Client: What surface of the target does this binder cover?

Consultant: It covers a patch of helices, strands and loops on a Prevotella polymerase nucleotidyl transferase domain-containing protein, where aromatic side chains lie among acidic ones. The structures and outcomes here all come from computation, and none has been tested experimentally.

Client: The target sequence is: MTTRMKHTDVFSSIRNVAMKLKPENGKIILFGSQARGDAHENSDWDILVLLDKDKIEVIDHDKFTYPFWELGWEINAMIHPIVYTSKEWSTLSHTSFRDNVELYGIVLC

The starting 71-residue minibinder is: NPAEEEEAKFEEIKRLYRSLVQRVEARFGGEEREEKLRQVFRAAVKALARIFNLTPEELERRAEKVRRSAQ

A model of the two together, with the target as the first chain:
């Protein structure tokens, strides 16, 4: 299939990966322009993984970010995952980054 | 301590993207590798900018100043 995937197909693919990864005590959130509804055709897909643990370890990045990168490569979408702990997230209350995720983010799982 | 937490997160992000670069280099070759590396570097700049509450352009400008001052 050489047809470029439609926006809703990319979203569904990302959500399917998120559901497969579903952290036991955490969340996976779509944010950025795709979540706000002001994305353009080539806009990034920004994904936040929140984990309820003390510190992010190397294996957490392997487990929770690489599958999103691989998906993006497979479907030709710019998917950019990042990982924070819930504790780290709570300390960002003064940033536009956290404010935008809290206001417009879409919880995928 | 917020400053220490920012520095620790900065180092974590650098380790992550360095590791991701290694995965790209091991998996892809030629033009495809270069394309994937550009994607990774763009994402890294964006992630680092968020740590400092900057736009990617502001971060790139700061990085350029540091590079010049080291010469």
């Amino acid at each position: 299939m050489t047809t470029r995937m439609k926006h809703t197909d990319v979203f569904s693919s990302i959500r399917n990966v998120a559901m497969k990864l579903k952290p036991e005590n955490g969340k996976i959130i779509l944010f950025g322009s795709q979540a706000r509804g002001d994305a353009h055709e080539n806009s990034d897909w920004d994904i936040l993984v929140l984990l309820d643990k003390d510190k992010i370890e190397v294996i957490d990045h392997d487990k929770f970010t690489y599958p999103f990168w691989e998906l993006g490569w497979e479907i030709n979408a710019m998917i950019h995952p990042i990982v924070y702990t819930s504790k780290e997230w709570s300390t960002l209350s003064h940033t536009s980054f956290r404010d935008n995720v809290e206001l417009y983010g879409i919880v995928l799982c | 301590n917020p400053a220490e937490e920012e520095e620790a997160k900065f180092e974590e992000i650098k380790r992550l993207y360095r590791s991701l670069v290694q995965r790209v280099e091991a998996r892809f070759g030629g033009e495809e590798r270069e394309e994937k590396l550009r994607q990774v570097f763009r994402a890294a700049v964006k992630a680092l900018a968020r740590i400092f509450n900057l736009t990617p352009e502001e971060l790139e400008r700061r990085a350029e100043k540091v590079r010049r001052s080291a010469q």

How do they meet?

Consultant: The binder's first helix runs from target Tyr84 and Glu88 past His61 to Trp69 and Trp73. Its second helix shares those tryptophans and also faces target Met78, His80, Asp44 and Asp46. Each variant is compared with the parent sequence, meaning the best design so far.

Client: With E12I, does the binder become less sticky toward the target?

Consultant: No, it is predicted to be about equally sticky. Binder Glu12, in the first helix, touches target Ile56 and hydrogen-bonds to His61, but sits near the like-charged Glu88. Isoleucine simply rests against His61, and binder Arg23 and Ile51 gain contacts elsewhere. These gains and the relief of repulsion may offset the lost bond. The parent sequence stays.

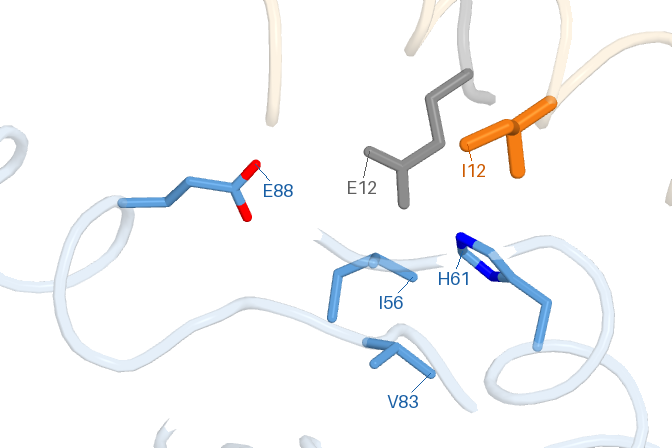
E12I is shown near target Ile56, His61 and Glu88, with the old side chain gray, the new one orange and target residues blue. In every panel, a dashed line is a polar contact in that particular model; the text follows the consensus of the predictions, so the two can differ.

Client: Classify the K36D, V40L, R42M variant as affinity-enhancing, affinity-reducing or neutral.

Consultant: Strongly affinity-reducing, by prediction. In the parent sequence these second-helix residues lie against target Trp73, Trp69 and Met78, respectively. The variant cannot be placed reliably on the target, so no single change can be blamed, and all are dropped.

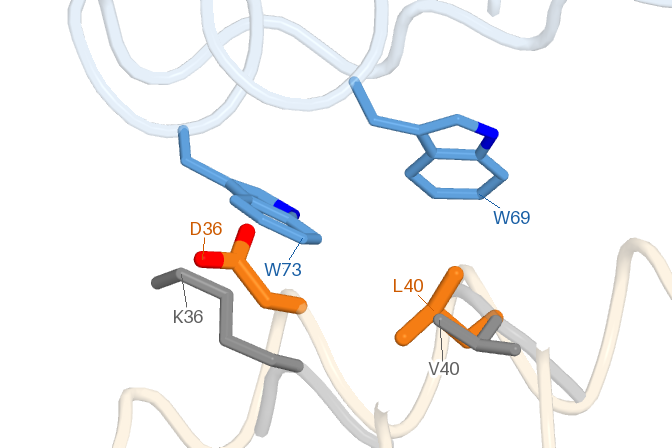
V40L and K36D are overlaid on the parent pose beside target Trp69 and Trp73.

Client: Describe how K36A binds compared with the parent sequence.

Consultant: It is predicted to bind more tightly. Binder Lys36 lies against target Trp73, whereas alanine only grazes it, so the contacts do not explain the gain. Alanine may help by stabilizing the second helix. K36A is carried forward.

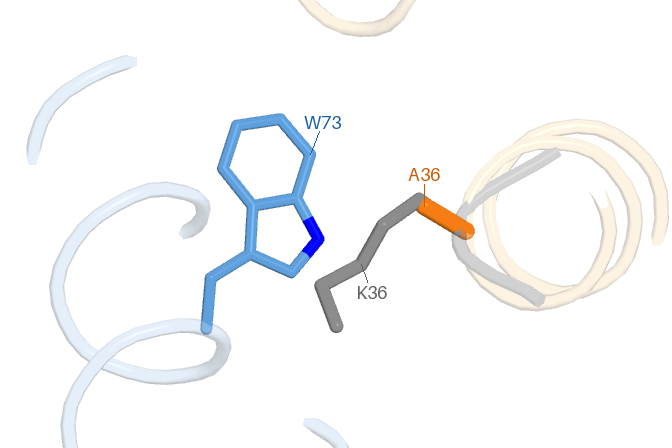
K36A is shown beside target Trp73.

Client: What is the expected binding outcome of K46H?

Consultant: Likely impaired. Binder Lys46, in the second helix, forms salt bridges with target Asp44 and Asp46 and a hydrogen bond with His80. Histidine, shorter and mostly uncharged, hardly reaches them, which suggests this acidic spot needs a long cation. A new hydrogen bond from binder Gln39 to target Trp73 does not compensate, so lysine stays.

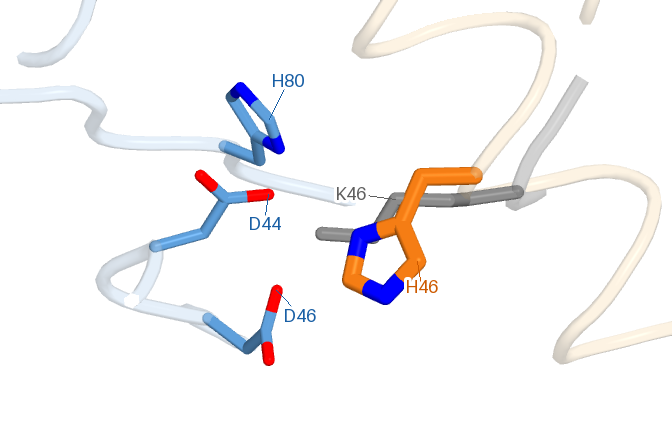
K46H is shown with target Asp44, Asp46 and His80.

Client: Does F28V make the binder less sticky?

Consultant: Yes, less sticky in the prediction. Binder Phe28 sits in the loop after the first helix and leans on target Trp73. Valine still touches that ring, but its small branched side chain probably covers it less well. Phenylalanine is kept.

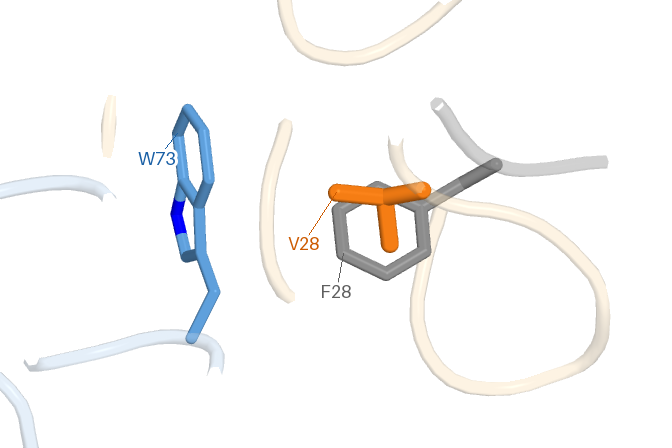
F28V is shown next to target Trp73.

Client: How would you classify E12T with K46L?

Consultant: As strongly affinity-reducing in the model. Binder Thr12 gives up target Ile56 and His61, and Leu46 gives up target Asp44, Asp46 and His80. The binder shifts, gaining contacts through Leu16 and Tyr17 while its Lys9 leaves target Val83, Tyr84 and Glu88. The earlier single changes make losing Lys46 the likelier cause, though this pair cannot prove it. Neither is kept.

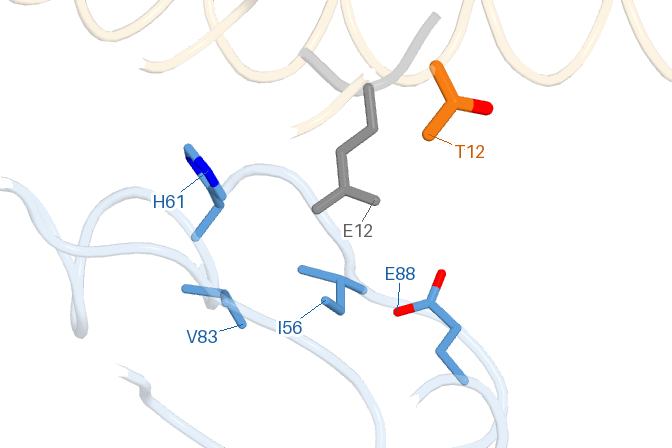
E12T is shown among target Ile56, His61, Val83 and Glu88.

Client: How does the variant with F28Y, A36K and R50V compare with the parent sequence?

Consultant: It is expected to bind more weakly. Binder Tyr28 and the restored Lys36 both touch target Trp73. In the second helix, Val50 keeps target Phe97 but loses arginine's contact with Phe31 and salt bridge to Asp46. Binder Lys46 also loses its hydrogen bond to target His80. Undoing K36A probably contributes, and the lost polar bonds may too. The variant is set aside.

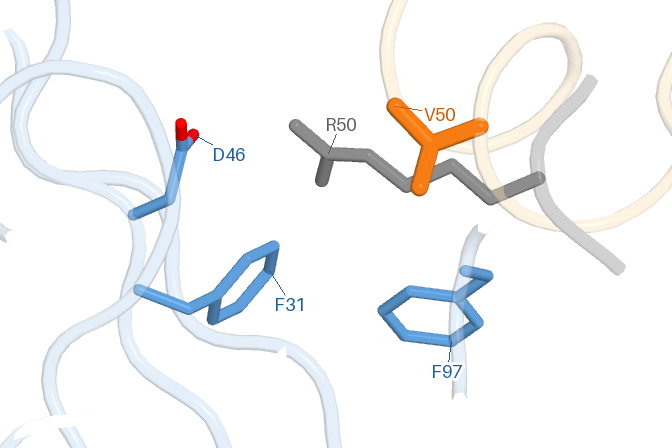
R50V is shown with target Phe31, Asp46 and Phe97.

Client: Report the expected outcome of L20Y.

Consultant: Likely much impaired. Binder Leu20, in the first helix, rests on target Trp69. Tyrosine keeps that contact, adds target Tyr66 and hydrogen-bonds to Thr65. However, binder Lys9 loses its bond to the target Val83 backbone, and binder Glu12 leaves target Ile56. The larger ring may lever the helix out of place despite its local gains. Leucine stays.

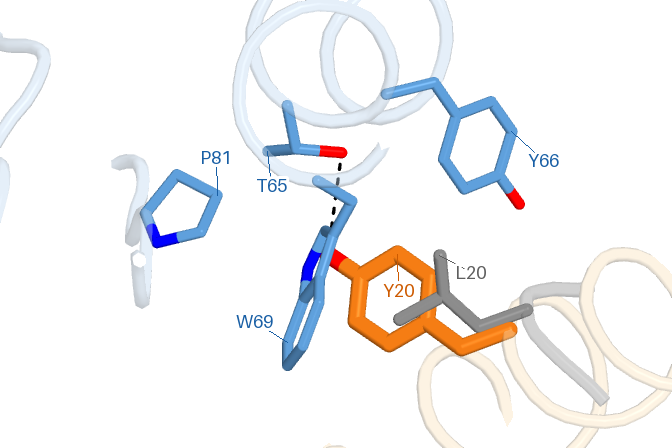
L20Y is shown among target Thr65, Tyr66, Trp69 and Pro81.

Client: With L20W, does the binder become less sticky?

Consultant: Yes, it is predicted to be far less sticky. Where leucine sits against target Trp69, tryptophan leaves the binder without a dependable placement. Together with L20Y, this suggests too little room for a large aromatic ring. The change is dropped.

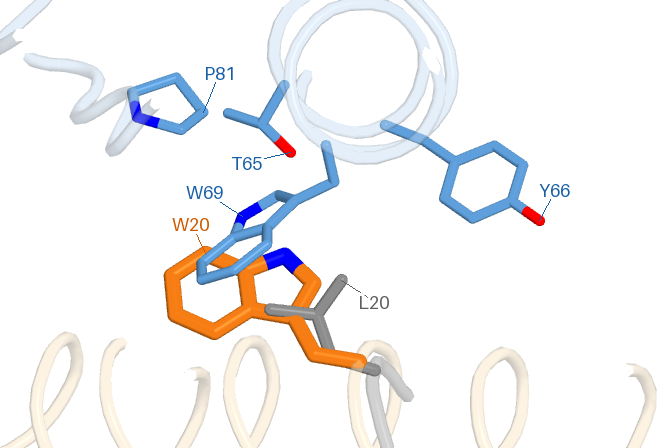
L20W is overlaid on the parent pose near target Thr65, Tyr66 and Trp69.

Client: Classify the combination of R23I, R42F and A43T.

Consultant: It is computed to be strongly affinity-reducing. In the parent sequence, binder Arg23 in the first helix pairs with target Asp62 and touches Tyr66, binder Arg42 pairs with target Asp44, and binder Ala43 fits against target Trp69 and His80. Lost salt bridges or crowding at position 43 could be responsible, but the variant's placement is too uncertain to tell. None is retained.

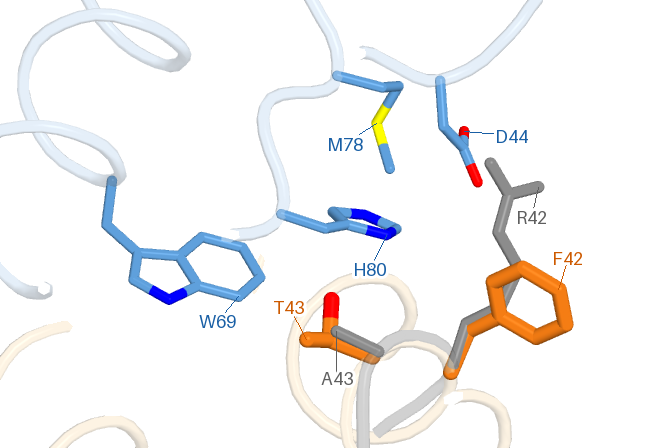
R42F and A43T are overlaid on the parent pose with target Asp44, Trp69, Met78 and His80.

Client: Describe the binding with L16E, Q39D and K65E.

Consultant: It is modelled as tighter than the parent sequence. In the first helix, Glu16 keeps leucine's contact with target His61 and adds a hydrogen bond. In the second, Asp39 keeps glutamine's contact with target Met78 and now touches and hydrogen-bonds to His80, despite the nearby negative Asp44. Binder position 65, in the third helix, has no lasting contact either way. Carboxylates suit histidine partners, which may explain the gain, but no change is isolated. All three are carried forward.

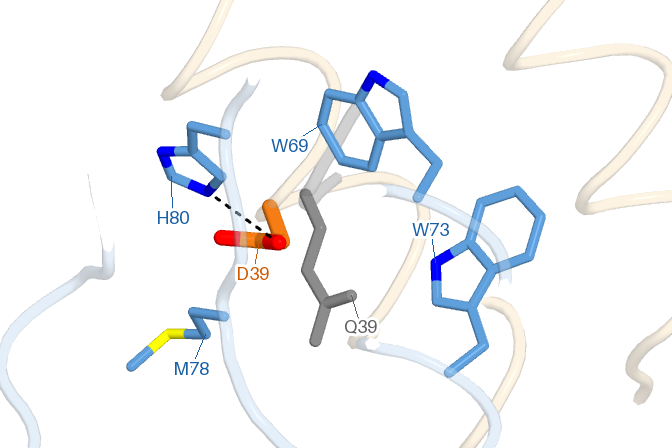
Q39D is shown with target Trp69, Trp73, Met78 and His80.

Client: What should I expect from E6R, L20G and K46Y?

Consultant: Binding is likely much impaired, and no trustworthy arrangement emerges. Binder Glu6, in the first helix, has no stable contact to lose. Gly20 removes the side chain that meets target Trp69 and may loosen the helix, while Tyr46 removes the charge facing target Asp44 and Asp46. Either could be costly. The parent sequence stands.

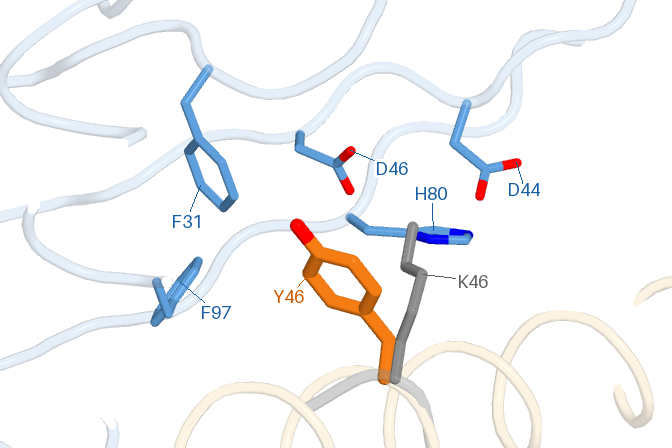
K46Y is overlaid on the parent pose near target Asp44, Asp46 and His80.

Client: Is the binder less sticky with I51V?

Consultant: No, about equally sticky by prediction. At this second-helix position both isoleucine and valine touch target Tyr84, so the extra carbon seems to matter little. The change is not adopted.

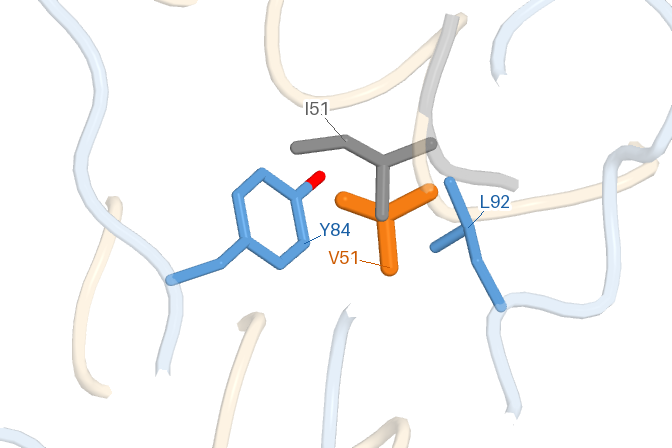
I51V is shown beside target Tyr84 and Leu92.

Client: Is R42K with I51A affinity-enhancing, affinity-reducing or neutral?

Consultant: Affinity-enhancing in the prediction. Binder Lys42 keeps arginine's salt bridge to target Asp44, while Ala51 trades isoleucine's packing against target Tyr84 for a light brush with Tyr84 and Leu92. Elsewhere, binder Glu5 gains a salt bridge to target Lys87, and binder Lys9 settles against target Glu88. Smaller side chains may let the binder seat better, though the credit cannot be divided. Both join the parent sequence.

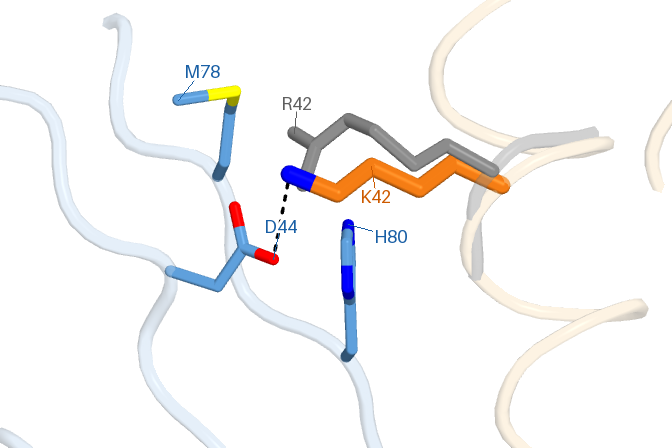
R42K is shown with target Asp44, Met78 and His80.

Client: How does the R15V, E16R, R23D variant bind by comparison?

Consultant: Far more weakly, the model predicts, and in a different orientation. In the parent sequence these first-helix positions meet target Val58, His61 and Asp62, respectively. Now binder Val15 has no lasting partner, Arg16 moves to target Gly72, Trp73 and Asn76, and binder Asp23 to target Met78 and His80. Reversing the charge opposite Asp62 plausibly disfavors the original fit, but the other changes may contribute. All are dropped.

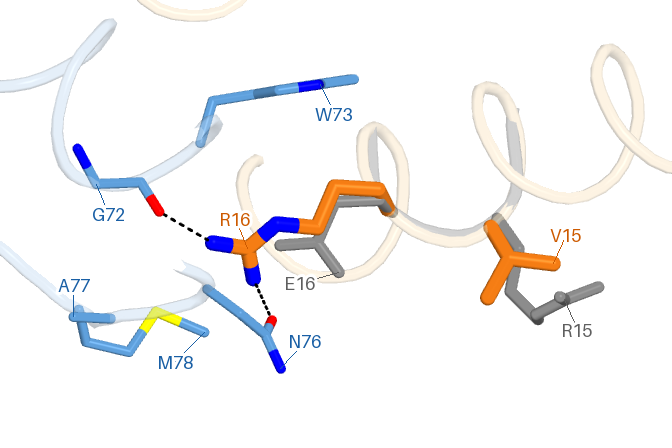
E16R and R15V are shown near target Gly72, Trp73 and Asn76, with the parent binder laid onto the variant's pose.

Client: Report the expected outcome of K9Y, R27F and K46Y.

Consultant: Likely much impaired. In the parent's first helix, Lys9 bonds to the target Val83 backbone and pairs with Glu88, and binder Arg27 lies on target Trp73. Tyrosines cannot replace the salt bridges of binder Lys9 and Lys46, which may explain the result, although there is no reliable complex to inspect. The parent sequence is unchanged.

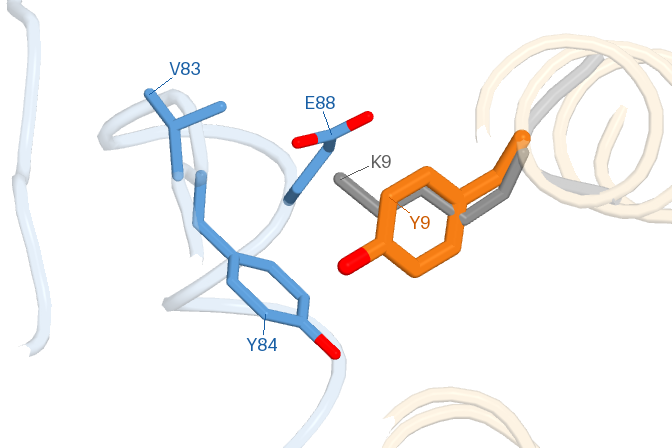
K9Y is overlaid on the parent pose beside target Val83, Tyr84 and Glu88.

Client: Does D39N leave the binder less sticky?

Consultant: No, its predicted stickiness is about the same. Binder Asn39 keeps the packing against target Met78 and His80 and the hydrogen bond to His80, and binder Lys42 gains a contact with that histidine. Removing the like charge near target Asp44 brings no clear benefit, so that repulsion is probably mild. Aspartate stays.

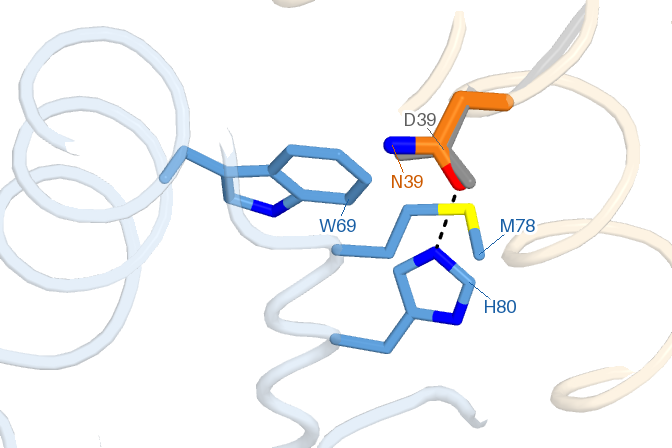
D39N is shown with target Trp69, Met78 and His80.

Client: Classify E12F, R23Y and A43I together.

Consultant: Strongly affinity-reducing, as computed, with the binder lying differently. Its residue 12 leaves target Ile56 and His61 for Trp73 and Met78. Its residue 23 leaves target Asp62, Tyr66 and Trp73 to hydrogen-bond with the Val83 backbone. Binder Ile43 keeps target Trp69 but loses His80. The missing arginine or the added bulk may drive the rearrangement. None is kept.

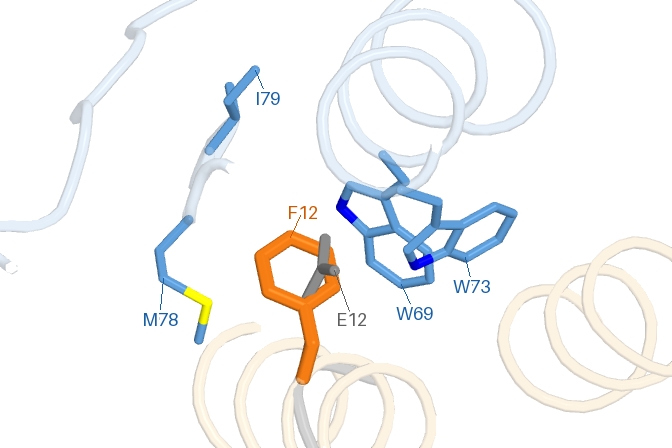
E12F is shown near target Trp69, Trp73 and Met78, with the parent binder laid onto the variant's pose.

Client: Which design ranks best overall?

Consultant: The one carrying L16E, K36A, Q39D, R42K, I51A and K65E. It is predicted to bind far better than the start, with a confidently modelled interface. Its sequence is: NPAEEEEAKFEEIKREYRSLVQRVEARFGGEEREEALRDVFKAAVKALARAFNLTPEELERRAEEVRRSAQ

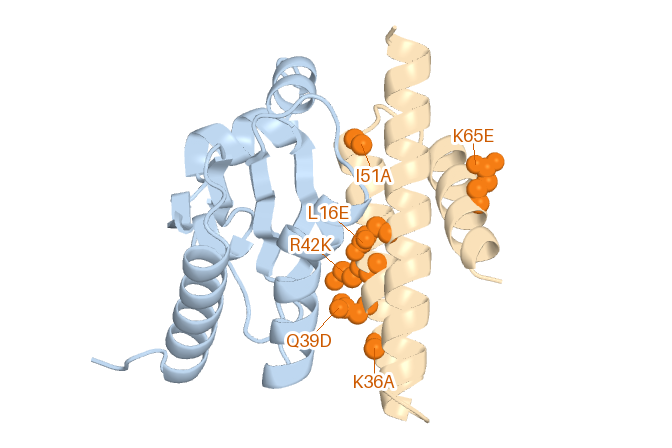
The whole complex is shown with the target pale blue, the binder pale orange and the side chains that differ from the start as orange spheres.

Client: What does this target want from a binder?

Consultant: The predictions favor long, positive side chains facing its acids: binder Lys46 at target Asp44 and Asp46, supported by binder Lys42 and Arg50, with binder Arg23 at target Asp62 and binder Lys9 at target Glu88. Only Lys46 is backed by a single change; the others rest on contacts and combined changes.

Against target Trp69 they favor modest aliphatic residues, namely binder Leu20, Val40 and Ala43, and against target Trp73 the ring of binder Phe28. Alanine suits binder position 36 and, alongside Lys42, position 51. Polar side chains appear to suit the target histidines, with aspartate or asparagine serving at binder position 39, although position 12 also tolerates isoleucine.

They argue against large aromatics at binder position 20, shrinking Phe28 to valine and stripping away the positive charges. Extra contacts at one position are no guarantee of better predicted binding when others are lost along the helix.